Side-chain replacements in a minibinder against a winged helix-turn-helix regulator

Target, a winged helix-turn-helix transcriptional regulator from Actinomycetes (possibly one domain of it): MSEVERSSQIEECRRIAASWTPVLHALANEERLLIALWLAGSECTVRELEQVTGLRQSLVSYHLQALRKAGLVSASPVGRSNQYRLAHAKLDQLATLIGNLEPETD

Starting binder, 94 residues: QESFEELRDEFLELFRERAADLFEEIYETGDVDEDDFAERFFSRNDEEIDAAIEEMAEKEGLADDEEATDDKYDEYFDAIEEIIEELFEEFQNQ

Modelled complex:
């Protein structure tokens, strides 16, 4: 491997780490991970998430905003409410990233 | 009659003491970023934040039985978040 190739490889690793650190940080909270796990099974409004988590509306909203800023959830209107769902494309990319950390076993 | 801006000023002063206490507590741990500060603040003061948002809605006349939409709630929530960010920046610059 040439010095140019090694420098390019390190720069790519730094870019990947920088782009994914905020995403991992958003999931590194017990309540946010609980919300994400629940949304994996069903789309929810904030009121439904209040019932599931036992958290007050402002704290649920705070966590949803943190997940949304990380690209992990999206919302769409249903009547007077917003319904939240996992951003599965982002999660698929995360799963691929994590899987690539494990070397080939053969 | 209080204006919406006057109500925001009241919340800034209401939350200042709580935010200062939190900032002082976590300052001992070194480099605390804004996200960690906000997360802790919202976790500890959720009751007071809910009350502030309800007061904003009432001031704008959205205490009608049907019209506190999620979008209006998010607008009031964003106003509170901006206050907390402002306080964090103020303390960080001391």
């Amino acid at each position: 491997m040439s010095e140019v190739e090694r420098s390019s490889q390190i720069e790519e690793c730094r870019r990947i780490a920088a782009s994914w650190t905020p995403v991992l940080h958003a999931l590194a909270n017990e309540e946010r991970l609980l919300i994400a796990l629940w949304l994996a099974g069903s789309e929810c409004t904030v009121r439904e998430l209040e019932q599931v988590t036992g958290l007050r509306q402002s704290l649920v909203s705070y966590h949803l905003q943190a997940l949304r800023k990380a690209g992990l959830v999206s919302a769409s209107p249903v009547g007077r409410s917003n319904q939240y769902r996992l951003a599965h494309a982002k999660l698929d990319q995360l799963a691929t990233l994590i899987g690539n950390l494990e070397p080939e076993t053969d | 009659q209080e204006s919406f801006e006057e109500l925001r000023d009241e919340f800034l002063e209401l939350f200042r003491e709580r935010a200062a206490d939190l900032f002082e507590e976590i300052y001992e741990t070194g480099d605390v970023d804004e996200d960690d500060f906000a997360e802790r603040f919202f976790s500890r003061n959720d009751e007071e934040i809910d009350a502030a948002i309800e007061e904003m809605a009432e001031k704008e006349g959205l205490a009608d039985d049907e019209e506190a939409t999620d979008d209006k709630y998010d607008e009031y929530f964003d106003a509170i978040e901006e206050i907390i960010e402002e306080l964090f920046e103020e303390f960080q610059n001391q």

Binder helix 2 lies against target N29, R32, R56, S58 and Y62, while helix 3 runs from target R80–N82 past Q57 and S61 to Q65. All structures and binding outcomes here come from computation, not experiment. Each mutant is built on and compared with the template, the best design so far. Residues belong to the binder unless marked as the target's.

1. The mutant E39Y, I49T, D70H, E81W is predicted to bind far worse. It removes the E39 carboxylate that pairs with target R32, and puts a ring where D70 fits against target R80–N82. Either could hurt, but the complex cannot be modelled reliably.

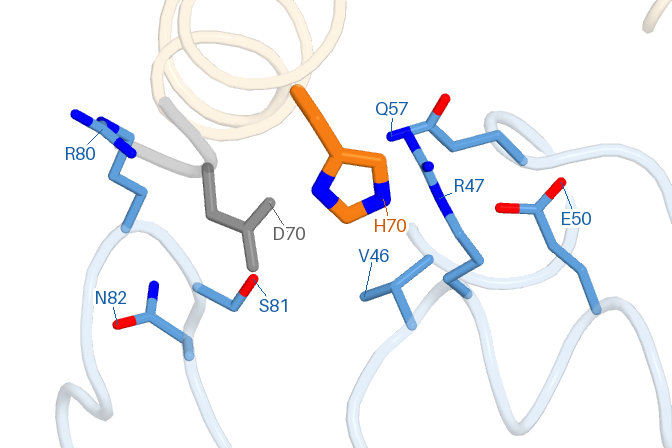
D70H overlaid on the template's pose, with the old side chain gray, the new one orange, and target residues including R80, S81 and N82 blue. Dashes in these pictures mark polar contacts in a single prediction; the text follows the consensus of the predictions, so the two can differ.

2. With S3G, D70E, D71A and Y73E, predicted affinity decreases. In the template, D70 and D71 hydrogen-bond to target N82, and Y73 to the target S58 backbone. Disturbing these bonds may loosen helix 3, although the mutant's placement is uncertain.

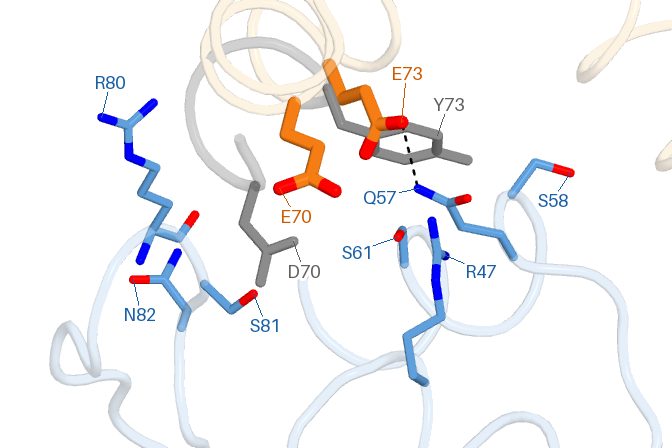
D70E and Y73E near target Q57, S58 and N82.

3. E39D, S43K, E67A and Y73Q leave predicted binding about the same. The shorter D39 still reaches target N29 and R32, and K43 pairs with target E31, but Q73 loses the tyrosine's contacts with target Q57 and S58. Gains and losses may cancel, and the template stays.

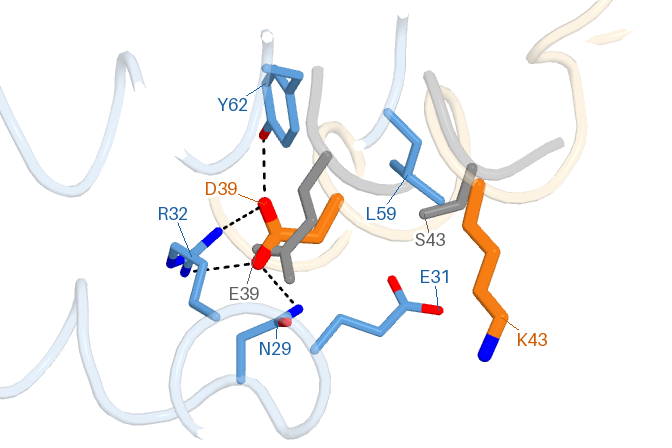
E39D and S43K near target N29, E31, R32 and L59.

4. D50E alone is predicted to diminish binding. D50 hydrogen-bonds to both backbone and side chain of target S58. No dependable pose emerges for the mutant, but since charge is conserved, the extra methylene probably spoils that fit.

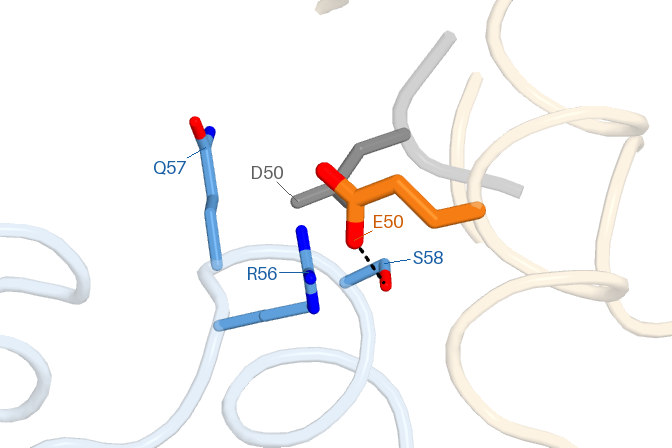
D50E beside target R56, Q57 and S58.

5. Predicted affinity decreases sharply with D46I, E66L and Y73A. Two acids that lie against target R56 and R80 become hydrocarbons, and the ring resting on target Q57 disappears. Without a trustworthy pose, the cause remains open.

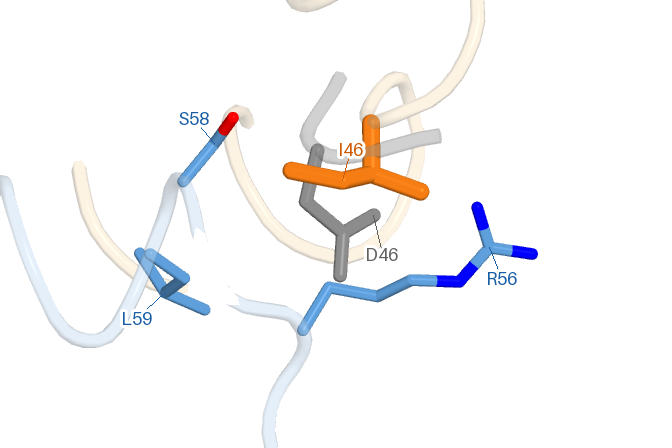
D46I beside target R56, S58 and L59.

6. S43K alone is predicted to bind better, and this mutant becomes the template. Serine only grazes target L59, whereas the longer lysine packs against it, plausibly filling space beside helix 2. Nearby, D35 takes over from E39 in bonding to target R32 and Y62, and E39 gains a hydrogen bond to target H63.

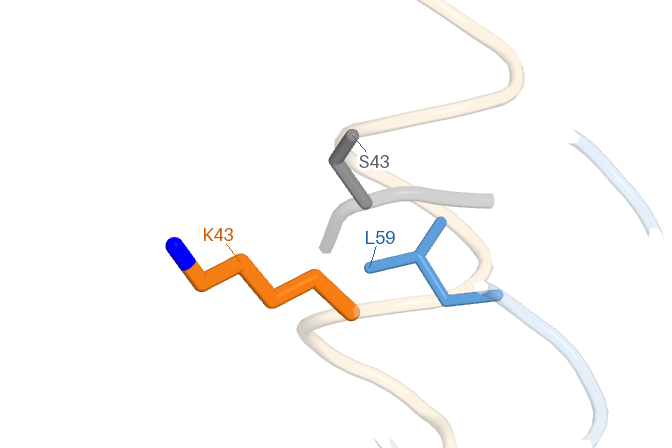
S43K beside target L59.

7. D70E alone is predicted to diminish binding greatly. Aspartate holds target R80–N82 through packing and hydrogen bonds to the backbone; glutamate bonds to target Q57 instead, and D71 releases target N82. On this template, the longer acid seems to unsettle that patch.

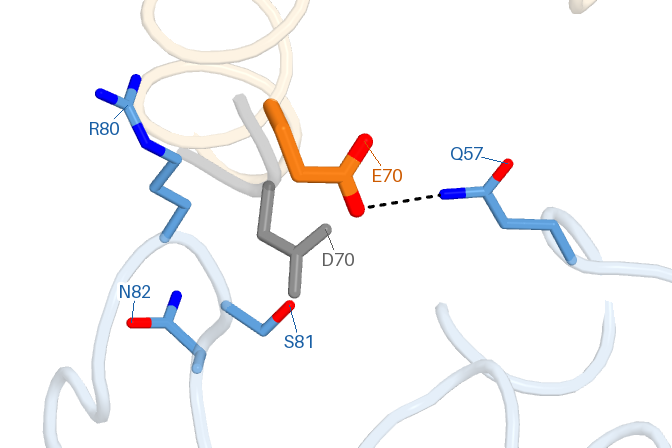
D70E among target Q57, R80, S81 and N82.

8. The mutant D33E, T69A, E81Q is predicted to bind far worse. Loop position 33 stays marginal, but A69 loses threonine's packing against target R80, and Q81 only brushes target Y62, where E81 rests. D70 also loses its backbone bond to target R80, suggesting a looser helix 3.

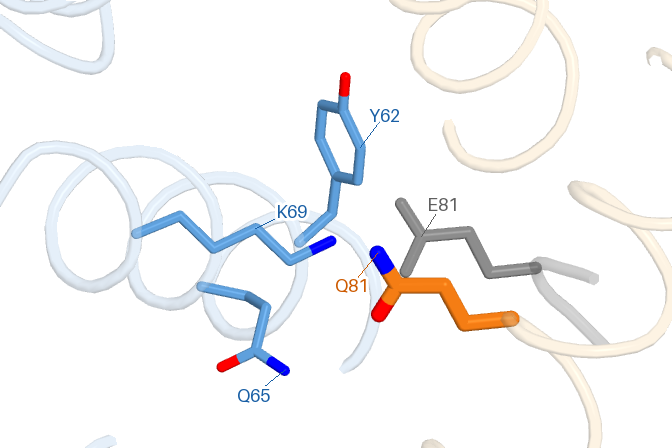
E81Q near target Y62, Q65 and K69.

9. With D46N, I49M and Y73F, predicted affinity decreases steeply. Neutral N46 gives up the salt bridge to target R56, and F73, lacking a hydroxyl, loses the bond to the target S58 backbone. M49 remains peripheral. Either polar loss could contribute.

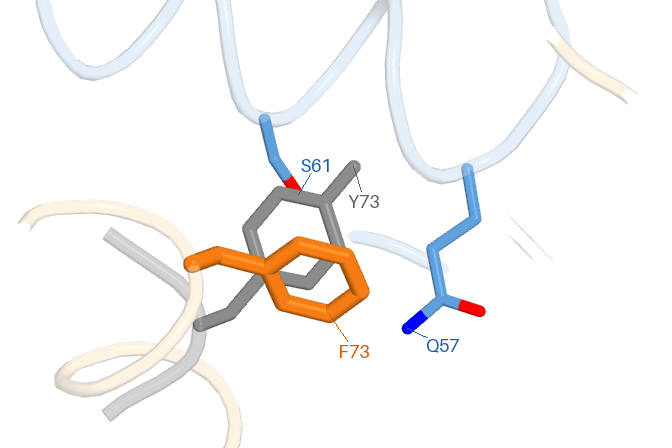
Y73F near target Q57 and S61, with the old binder overlaid on the new pose.

10. Predicted affinity is essentially unchanged by E39D, D46A and E81L, which are not kept. D39 engages target R32 and Y62, and K43 pairs with target E31. These gains may be offset as A46 forfeits the salt bridge to target R56 and L81 leaves target Y62.

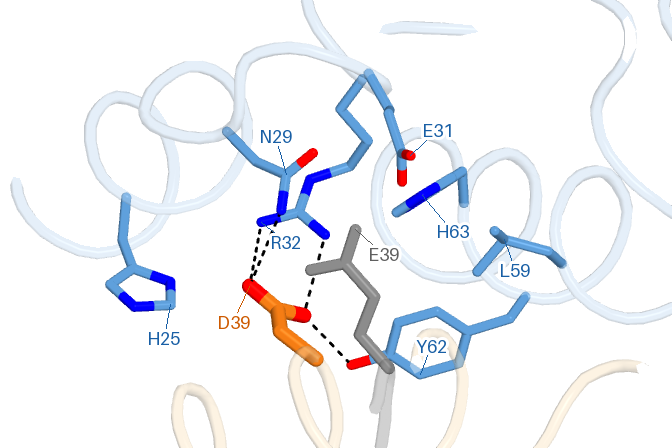
E39D among target N29, R32, Y62 and H63.

11. D70S, Y73V and D74E are predicted to diminish binding. The smaller S70 and V73 scarcely reach target N82 and Q57, respectively. E74 adds a salt bridge to target R68 and a hydrogen bond to target N82, apparently too little to compensate.

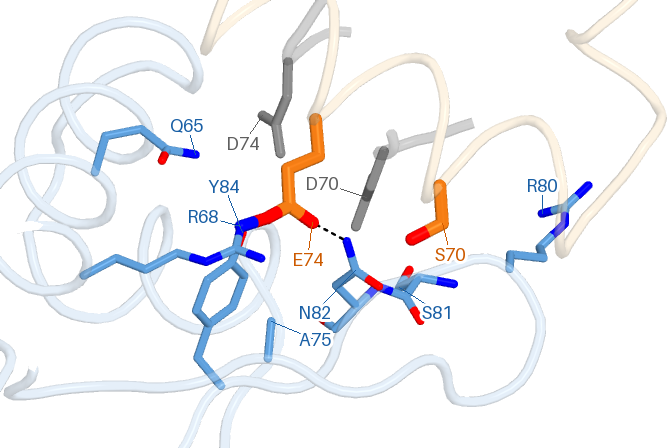
D70S and D74E near target R68, R80 and N82.

12. E39D, E47K, E67A and D70E are predicted to boost binding, and all four enter the template. D39 bonds to target N29, R32 and Y62, while K43 pairs with target E31. The small A67 sits against target S81, and E70 packs against target V46 and hydrogen-bonds to target N82 and Y84. The contrast with mutant 7 suggests that E70 depends on its neighbours, perhaps A67. K47 brings a like charge close to target R56, so not every replacement need be helpful.

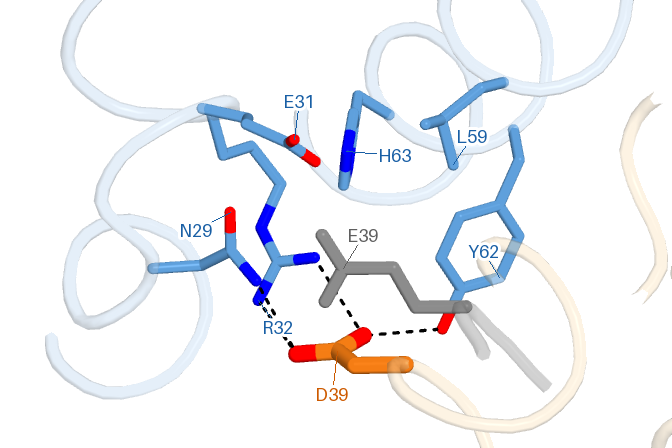
E39D near target N29, E31, R32 and Y62.

13. Predicted affinity increases with E66Q, T69Y and Y73Q, which are carried forward. Q66 keeps the backbone bond to target R80, and Y69 merely skims target Q57. Q73 trades ring packing for hydrogen bonds to target Q57 and S61. An amide plausibly suits this polar patch, though it forms neither bond in mutant 3 and is not tested alone.

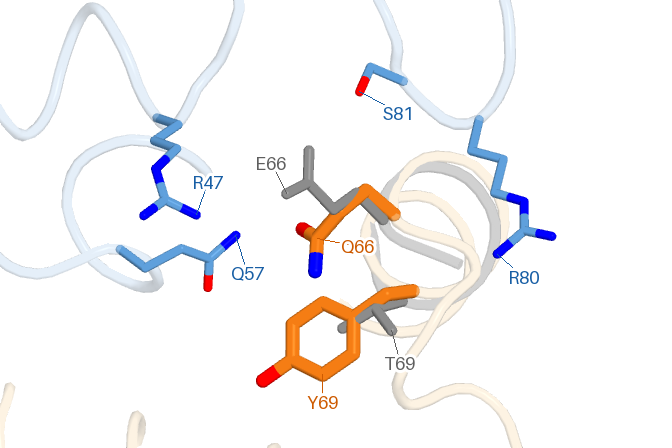
E66Q and T69Y near target Q57, R80 and S81.

14. The mutant D36E, D65Y, A67F is predicted to bind far worse. Positions 36 and 65 make little contact before or after. F67 keeps the backbone bond but packs against target R80 instead of S81. Its bulk may shift the binder, since distant K43 loses its salt bridge to target E31.

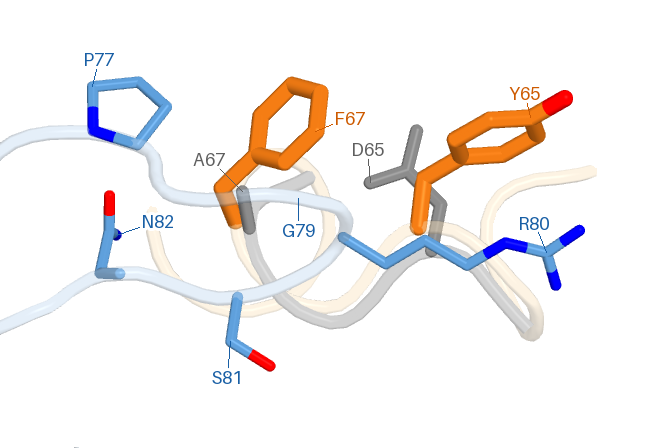
A67F and D65Y near target G79, R80 and S81.

15. Q73N alone greatly decreases predicted affinity. The amide remains, but its hydrogen bonds to target Q57 and S61 are lost. One methylene shorter, asparagine apparently cannot span the gap.

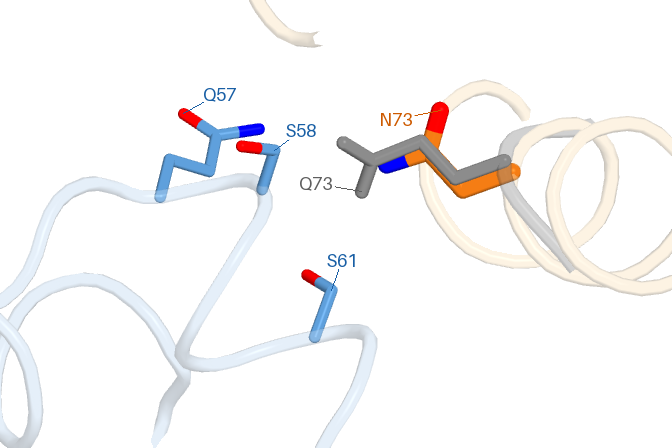
Q73N beside target Q57, S58 and S61.

16. D35L, D46F and D50L are predicted to diminish binding severely. L35 still rests on target H25, but F46 exchanges the salt bridge with target R56 for packing against target L59, and L50 meets target S58 without hydrogen bonds. Hydrophobic contact appears a poor substitute for these polar pairings.

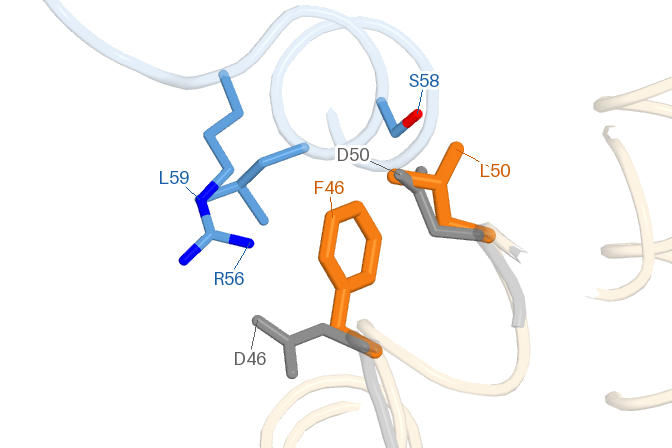
D46F and D50L near target R56, S58 and L59, with the old binder overlaid on the new pose.

The best design is mutant 13, which is predicted to bind far better than the start. It carries E39D, S43K, E47K, E66Q, E67A, T69Y, D70E and Y73Q.

Final sequence: QESFEELRDEFLELFRERAADLFEEIYETGDVDEDDFADRFFKRNDKEIDAAIEEMAEKEGLADDQAAYEDKQDEYFDAIEEIIEELFEEFQNQ

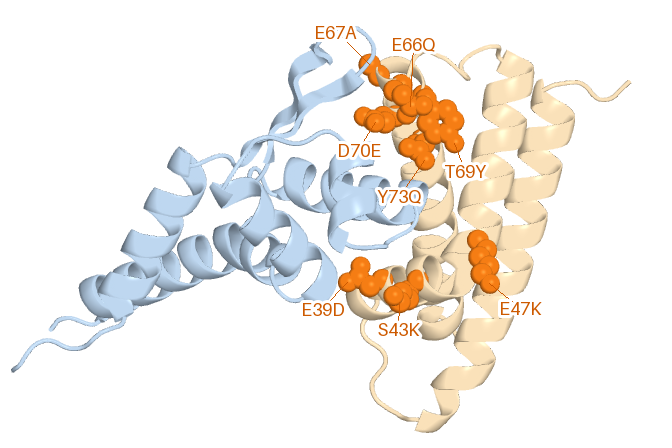
The final complex, with the target pale blue, the binder pale orange and side chains that differ from the start as orange spheres.

The predictions favor a largely polar interface with closely matched side-chain lengths. On helix 2, they favor an acid at 39 for target N29 and R32, lysine at 43 beside target E31 and L59, and aspartate at 50 for target S58. D46 pairs with target R56, although alanine is tolerated there in one combination.

On helix 3, they favor backbone bonds from 66 and 67 to target R80, a small residue at 67, and glutamine at 73 for target Q57 and S61. Position 70 suits an acid that reaches target N82, with glutamate favored only alongside the other replacements of mutant 12. F42 and F77 cover target Y62 but are never varied, and D74, D78 and E81 complement target R68 and K69.

The predictions disfavor lengthening D50 or shortening Q73. Less certainly, because these replacements come in groups, they also disfavor bulk at 67 and large hydrophobic residues in place of the acids facing target R56 and S58.